User: The target is the S1-like domain of chloroplastic translation initiation factor IF-1 from barley, Hordeum vulgare: REKKNPREAKVTFEGLVTEALPNGMFRVRLENDTIILGYISGKIRSSSIRILMGDRVKIEVSRYDSSKGRIIYRLP

The starting design is an 87-residue minibinder: PLYEAEMIRYIRRILRENNGRMTLREAARAFLRFLREVLGGEAERLSEDERFDLYDDFIMLFIVERDRYRAARGEPEEEEEEEEEQQ

Structure prediction before any mutation:
Amino acid sequence: REKKNPREAKVTFEGLVTEALPNGMFRVRLENDTIILGYISGKIRSSSIRILMGDRVKIEVSRYDSSKGRIIYRLP
Amino acid sequence: PLYEAEMIRYIRRILRENNGRMTLREAARAFLRFLREVLGGEAERLSEDERFDLYDDFIMLFIVERDRYRAARGEPEEEEEEEEEQQ
Repeated sequence: REKKNPREAKVTFEGLVTEALPNGMFRVRLENDTIILGYISGKIRSSSIRILMGDRVKIEVSRYDSSKGRIIYRLP
Repeated sequence: PLYEAEMIRYIRRILRENNGRMTLREAARAFLRFLREVLGGEAERLSEDERFDLYDDFIMLFIVERDRYRAARGEPEEEEEEEEEQQ
């Protein structure tokens, strides 16, 4: 799944958190079964939202390394 | 992205100074030093949203650069140190 014509060239995906790691890091499996390393965004940290194994998230893939991303939303 | 070149340069420098041995906690503190020492007064003009975005960019760049630094030296990725009370 991909976003078409965003106002900014942001690449985001939906994924499943498969493992919580130390220091706000998570292993996230994308819909194409790729596993990437995600960290929670500062806004999520400031909002008291907790991310746990089994949560579905929206993650913004890094333009510097496609195996890394920023978790920007927890999905219901 | 704001200050991308400055961040990359700074992150590479601190990784070299620490032989690639920096935790994410230390990187978060380094971001505060980056704002103070590299951006100085420019940092005070950032909005709250710009500061969050810059922090997120800094941490992502740090993670990427740390992995690259360690891979170039043939070292396995070290486990992140947990945040524990002293003792």

Where does it sit?

Expert: Mainly across the target's strands and loops, which it meets with helix 4. Binder Phe52 rests on target Gly42 and Lys43, Asp56 pairs with target Arg70, Ile59 and Met60 cover target Tyr39, and Leu61 and Val64 lean on target Tyr64. All structures and binding outcomes here are predicted, not measured.

User: With that design as the template, what do Val64→Phe and Glu78→Asp do?

Expert: The variant underperforms in silico. Binder Val64 lies against target Tyr64 and Asp65, while Glu78, in the acidic tail, has no lasting contact. The variant cannot be placed reliably on the target, and neither change can be blamed alone.

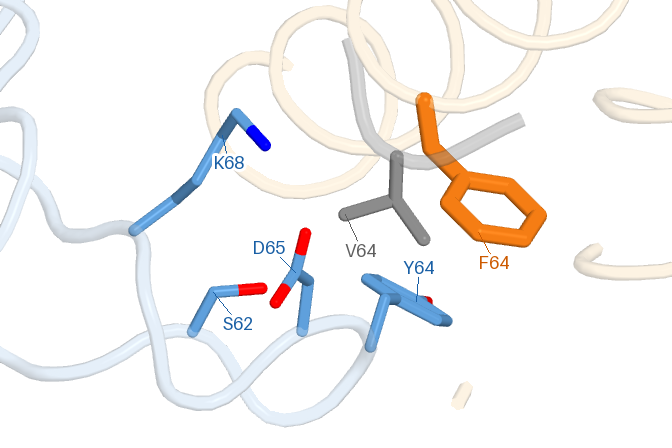
Binder Val64→Phe, with the old side chain gray, the new one orange, and target Ser62, Tyr64, Asp65 and Lys68 blue. Dashes in these pictures mark polar contacts in a single prediction; the description keeps to bonds found in a majority of the models.

User: What about Met60→Glu with Glu78→Asp?

Expert: Computed binding goes up sharply, and this becomes the template. Met60 touches target Tyr39, Ser62, Lys68 and Gly69. In a shifted pose, Glu60 hydrogen-bonds to target Ser62, rests against Tyr64 and forms a salt bridge with Arg70. A carboxylate plausibly suits this polar, basic spot better than methionine. Position 78 stays unengaged, though this pair does not separate the two effects.

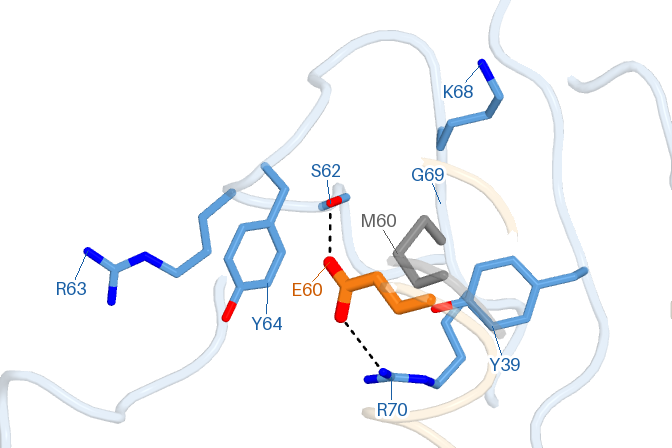
Binder Met60→Glu among target Tyr39, Ser62, Arg63, Tyr64 and Arg70.

User: And Arg21→Asn with Ile63→Met?

Expert: This variant is predicted to bind far worse. Loop position 21 has no stable contact either way, and Met63 in helix 4 meets the same target residues as isoleucine: Met25, Tyr39 and Lys68. However, the binder shifts, and despite some new contacts, its Asp49 and Phe52 both lose target Lys43. Flexible methionine may seat the helix differently, but the loop change could also matter.

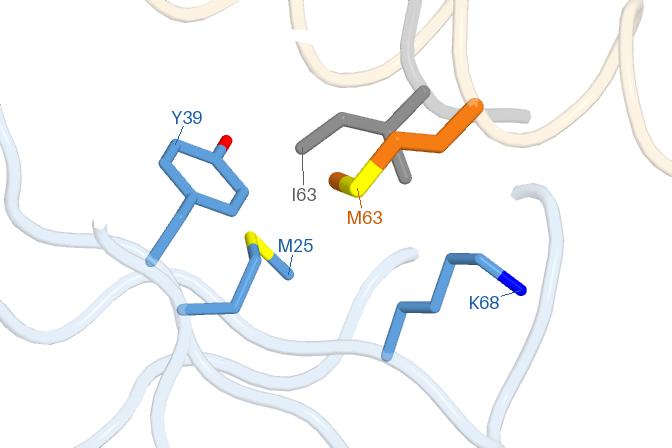
Binder Ile63→Met beside target Met25, Tyr39 and Lys68.

User: How do Ile63→Tyr and Glu84→Ser fare?

Expert: They are predicted to be neutral, so the template stays. Tyr63 keeps isoleucine's partners and adds a hydrogen bond to the backbone of target Asn23 as the pose moves. Tail position 84 only grazes the region around target Pro22, before and after. There seems to be room for a ring at 63, without a net gain.

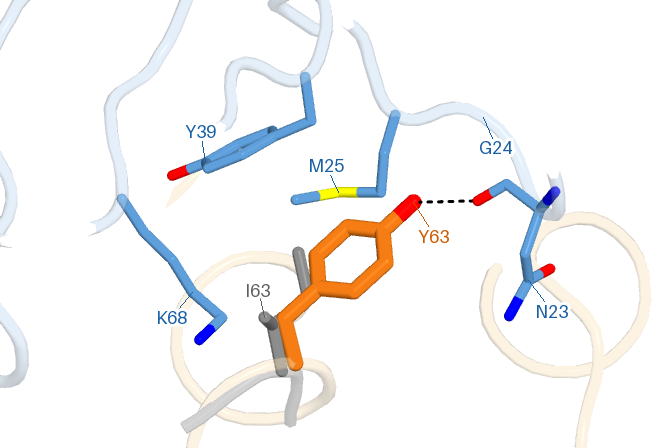
Binder Ile63→Tyr with target Asn23, Met25, Tyr39 and Lys68.

User: What does Leu2→Arg do alone?

Expert: It slightly outperforms the template in silico and is carried forward. Neither side chain at this N-terminal loop position holds on to the target, so the contacts do not explain the small gain.

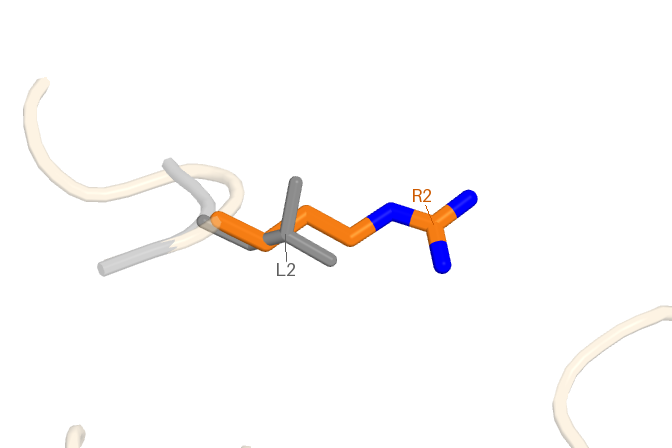
Binder Leu2→Arg, with no target residue near enough to draw.

User: What happens with Asp56→Tyr and Glu80→Ile?

Expert: The pair is expected to reduce affinity greatly. Asp56 in helix 4 forms a salt bridge with target Arg70, hydrogen-bonds to the Gly42 backbone and sits against Ser41, while tail residue Glu80 touches target Asn23. No dependable binding mode emerges for the variant. Swapping a small, well-connected carboxylate for a bulky neutral ring is the likelier cause, although it is not isolated.

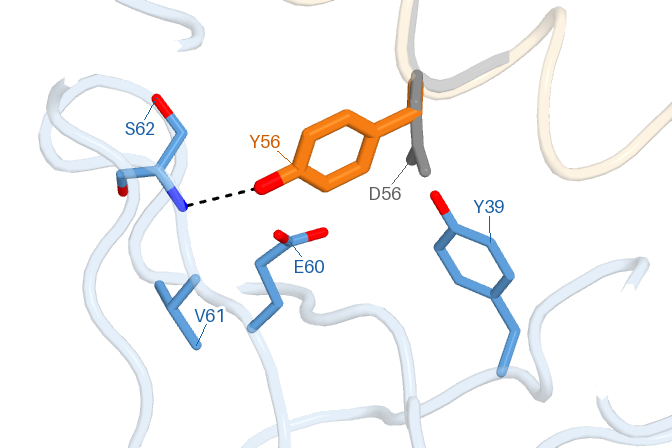
Binder Asp56→Tyr, with the old binder overlaid on the new pose, near target Tyr39, Glu60, Val61 and Ser62.

User: What about reverting with Glu60→Met?

Expert: Computed binding goes down steeply, so binder Glu60 stays. Methionine cannot reproduce its hydrogen bond to target Ser62 or its salt bridge with Arg70, and the binder's placement becomes uncertain. This single change shows that the template depends on the glutamate, and supports crediting it for the earlier gain.

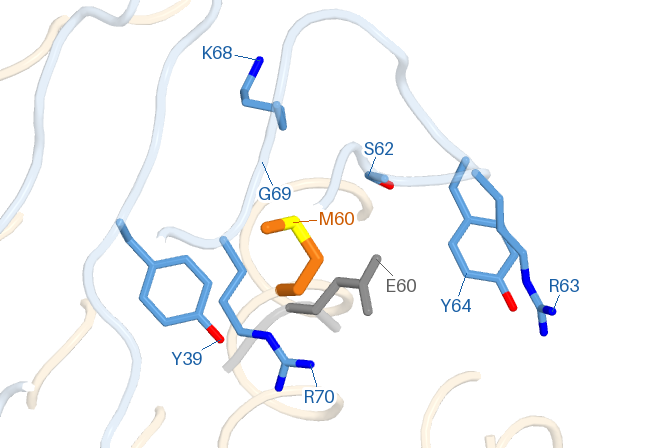
Binder Glu60→Met among target Tyr39, Ser62, Arg63, Tyr64 and Arg70.

User: And Glu83→Asp with Gln86→Asp?

Expert: Predicted binding is about the same, and neither is kept. In the tail, position 83 loses a faint touch on target Pro22 through Gly24, while 86 starts to brush Pro22. Binder Asp57 gains salt bridges with target Lys10 and Arg63, to no evident benefit.

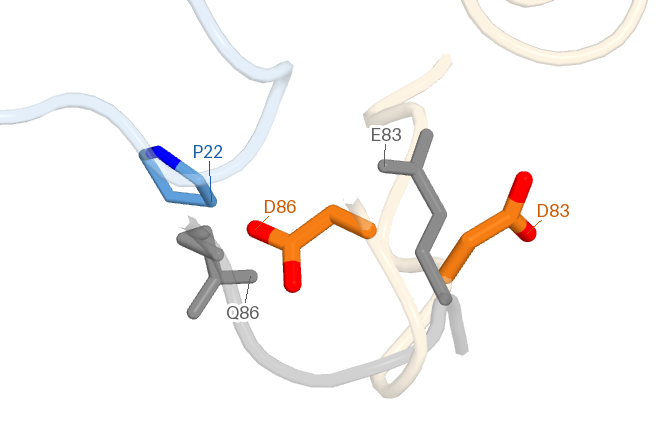
Binder Gln86→Asp and Glu83→Asp with target Pro22, the old binder overlaid on the new pose.

User: How does Gln87→Val compare?

Expert: It performs on a par with the template in silico and is not adopted. The terminal glutamine lies against target Phe26, whereas valine only skims Gly24, Ile40 and Arg45. The chain end is probably too mobile for either arrangement to count for much.

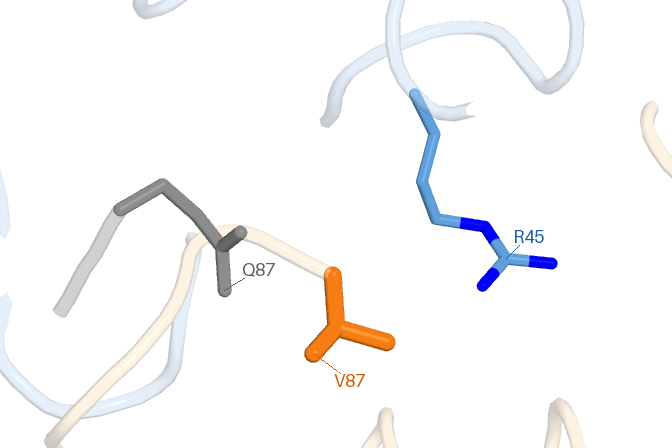
Binder Gln87→Val with target Arg45, the old binder overlaid on the new pose.

User: What of Phe52→Asn and Glu80→Asn?

Expert: Together they are predicted to be strongly deleterious. Phe52 in helix 4 covers Gly42, Lys43 and Ser46 on the target's helix. Asn52 still touches the first two and hydrogen-bonds to Ser46, while tail position 80 leaves target Asn23 for glancing contacts with Leu21 and Arg27. The pose shifts, separating binder Glu60 from target Ser62 and breaking the hydrogen bond from binder Glu4 to target Tyr64. The broad ring may hold helix 4 in register, though the tail change could contribute.

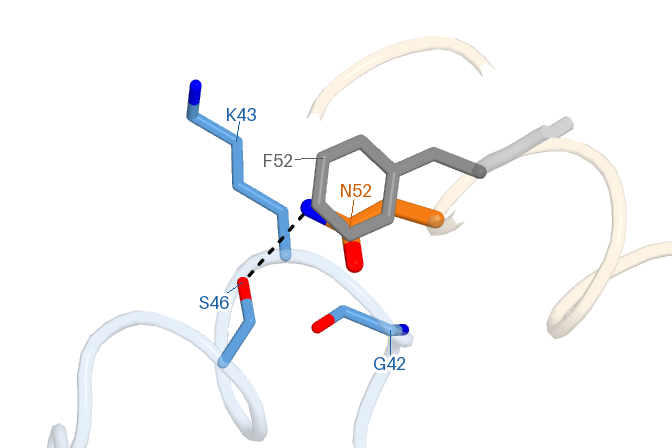
Binder Phe52→Asn beside target Gly42, Lys43 and Ser46.

User: What about Ile63→Val with Val64→Phe?

Expert: The variant is predicted to bind better and becomes the template. Both helix 4 positions keep their partners: target Tyr39 and Lys68 for Val63, and target Tyr64 for Phe64. The binder resettles, bringing its Leu24 onto target Met25 and giving its Glu60 a hydrogen bond to the backbone of target Arg63. Since Val64→Phe also appears in an earlier variant that underperforms, its value seems to depend on context, perhaps on Glu60 or the smaller neighbor at 63. Neither change earns the credit alone.

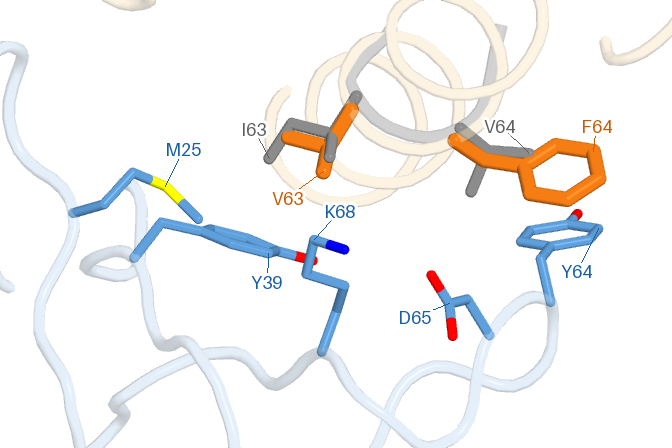
Binder Ile63→Val and Val64→Phe with target Met25, Tyr39, Tyr64, Asp65 and Lys68.

User: What does Glu77→Pro do?

Expert: It is predicted to be neutral, leaving the template in place. Tail residue Glu77 only brushes target Lys68, and proline has no persistent contact, so this charge appears dispensable.

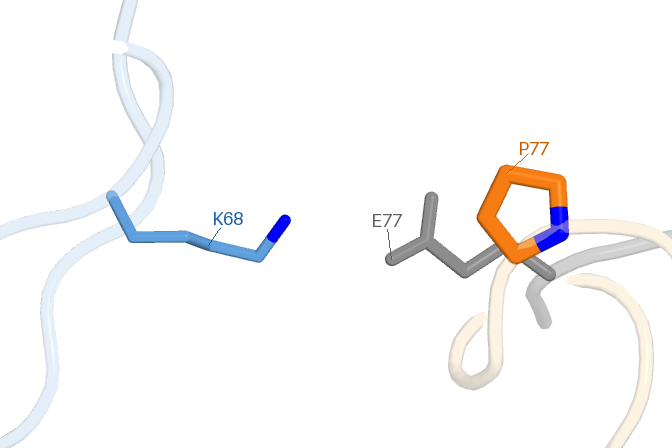
Binder Glu77→Pro near target Lys68.

User: And Glu77→Asp?

Expert: Computed binding hardly moves, and Glu77 stays. The shorter acid trades a fleeting touch on target Lys68 for one on Asn23, again suggesting a loosely held tail.

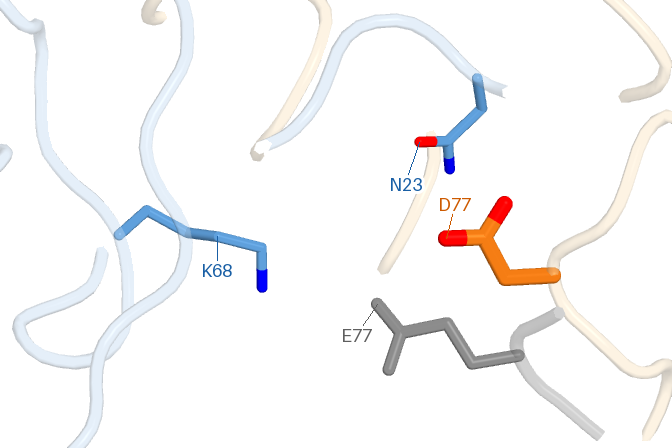
Binder Glu77→Asp with target Asn23 and Lys68.

User: How do Leu61→Tyr and Phe64→Leu fare?

Expert: They are expected to reduce affinity and are not kept. In the template, both helix 4 residues press on target Tyr64. Tyr61 loses that contact, while Leu64 keeps it and also reaches target Asp65. Hydrogen bonds from binder Glu4 to target Tyr64 and from binder Glu60 to the target's Arg63 backbone disappear. The fit around this target loop probably loosens, through either change or both.

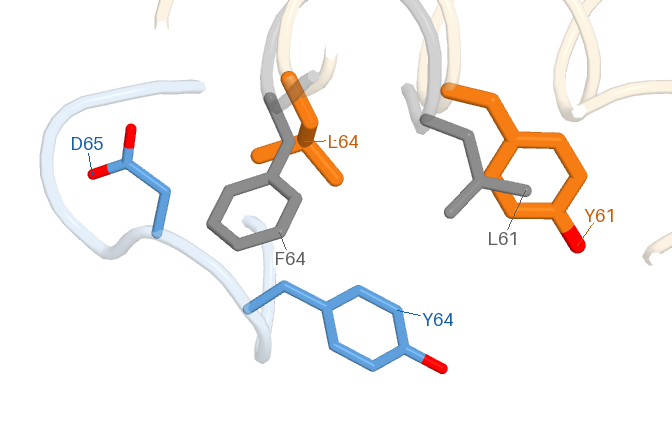
Binder Phe64→Leu and Leu61→Tyr beside target Tyr64 and Asp65.

User: Which design is best overall?

Expert: The one carrying Leu2→Arg, Met60→Glu, Ile63→Val, Val64→Phe and Glu78→Asp. Its interface is modelled with confidence, and it is predicted to bind far better than the start: PRYEAEMIRYIRRILRENNGRMTLREAARAFLRFLREVLGGEAERLSEDERFDLYDDFIELFVFERDRYRAARGEPEDEEEEEEEQQ

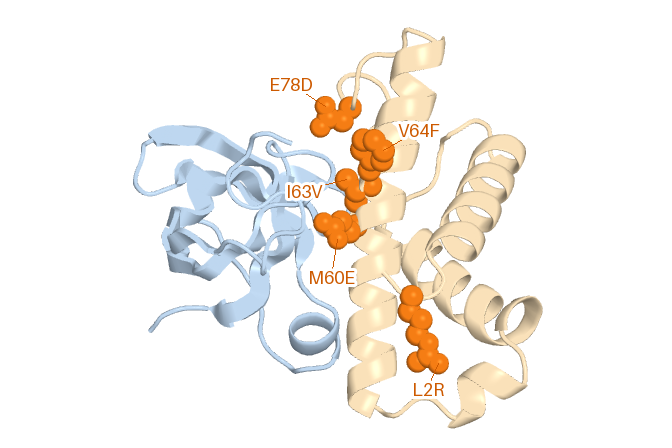
The final complex, with the target pale blue, the binder pale orange and side chains that differ from the start as orange spheres.

User: So what does this target want from a binder?

Expert: The predictions favor a helix that presents two carboxylates to target Arg70. Binder Asp56 also reaches the target's Gly42 backbone, and binder Glu60, the best-supported choice, also engages target Ser62 and Arg63. Around them, binder Asp49, Asp57 and Asp67 pair with target Lys43, Arg63 and Lys68, respectively.

Nonpolar side chains are favored alongside these charges: Phe52 against the target's helix, Ile59 and Val63 on target Tyr39, Leu61 and Phe64 on target Tyr64, and Leu24 from helix 2 on target Met25.

The predictions disfavor methionine at binder position 60. With the caution due to paired changes, they also disfavor tyrosine at 56, asparagine at 52, methionine at 63, and tyrosine at 61 combined with leucine at 64. Changes confined to the tail make little computed difference, even when they add contacts.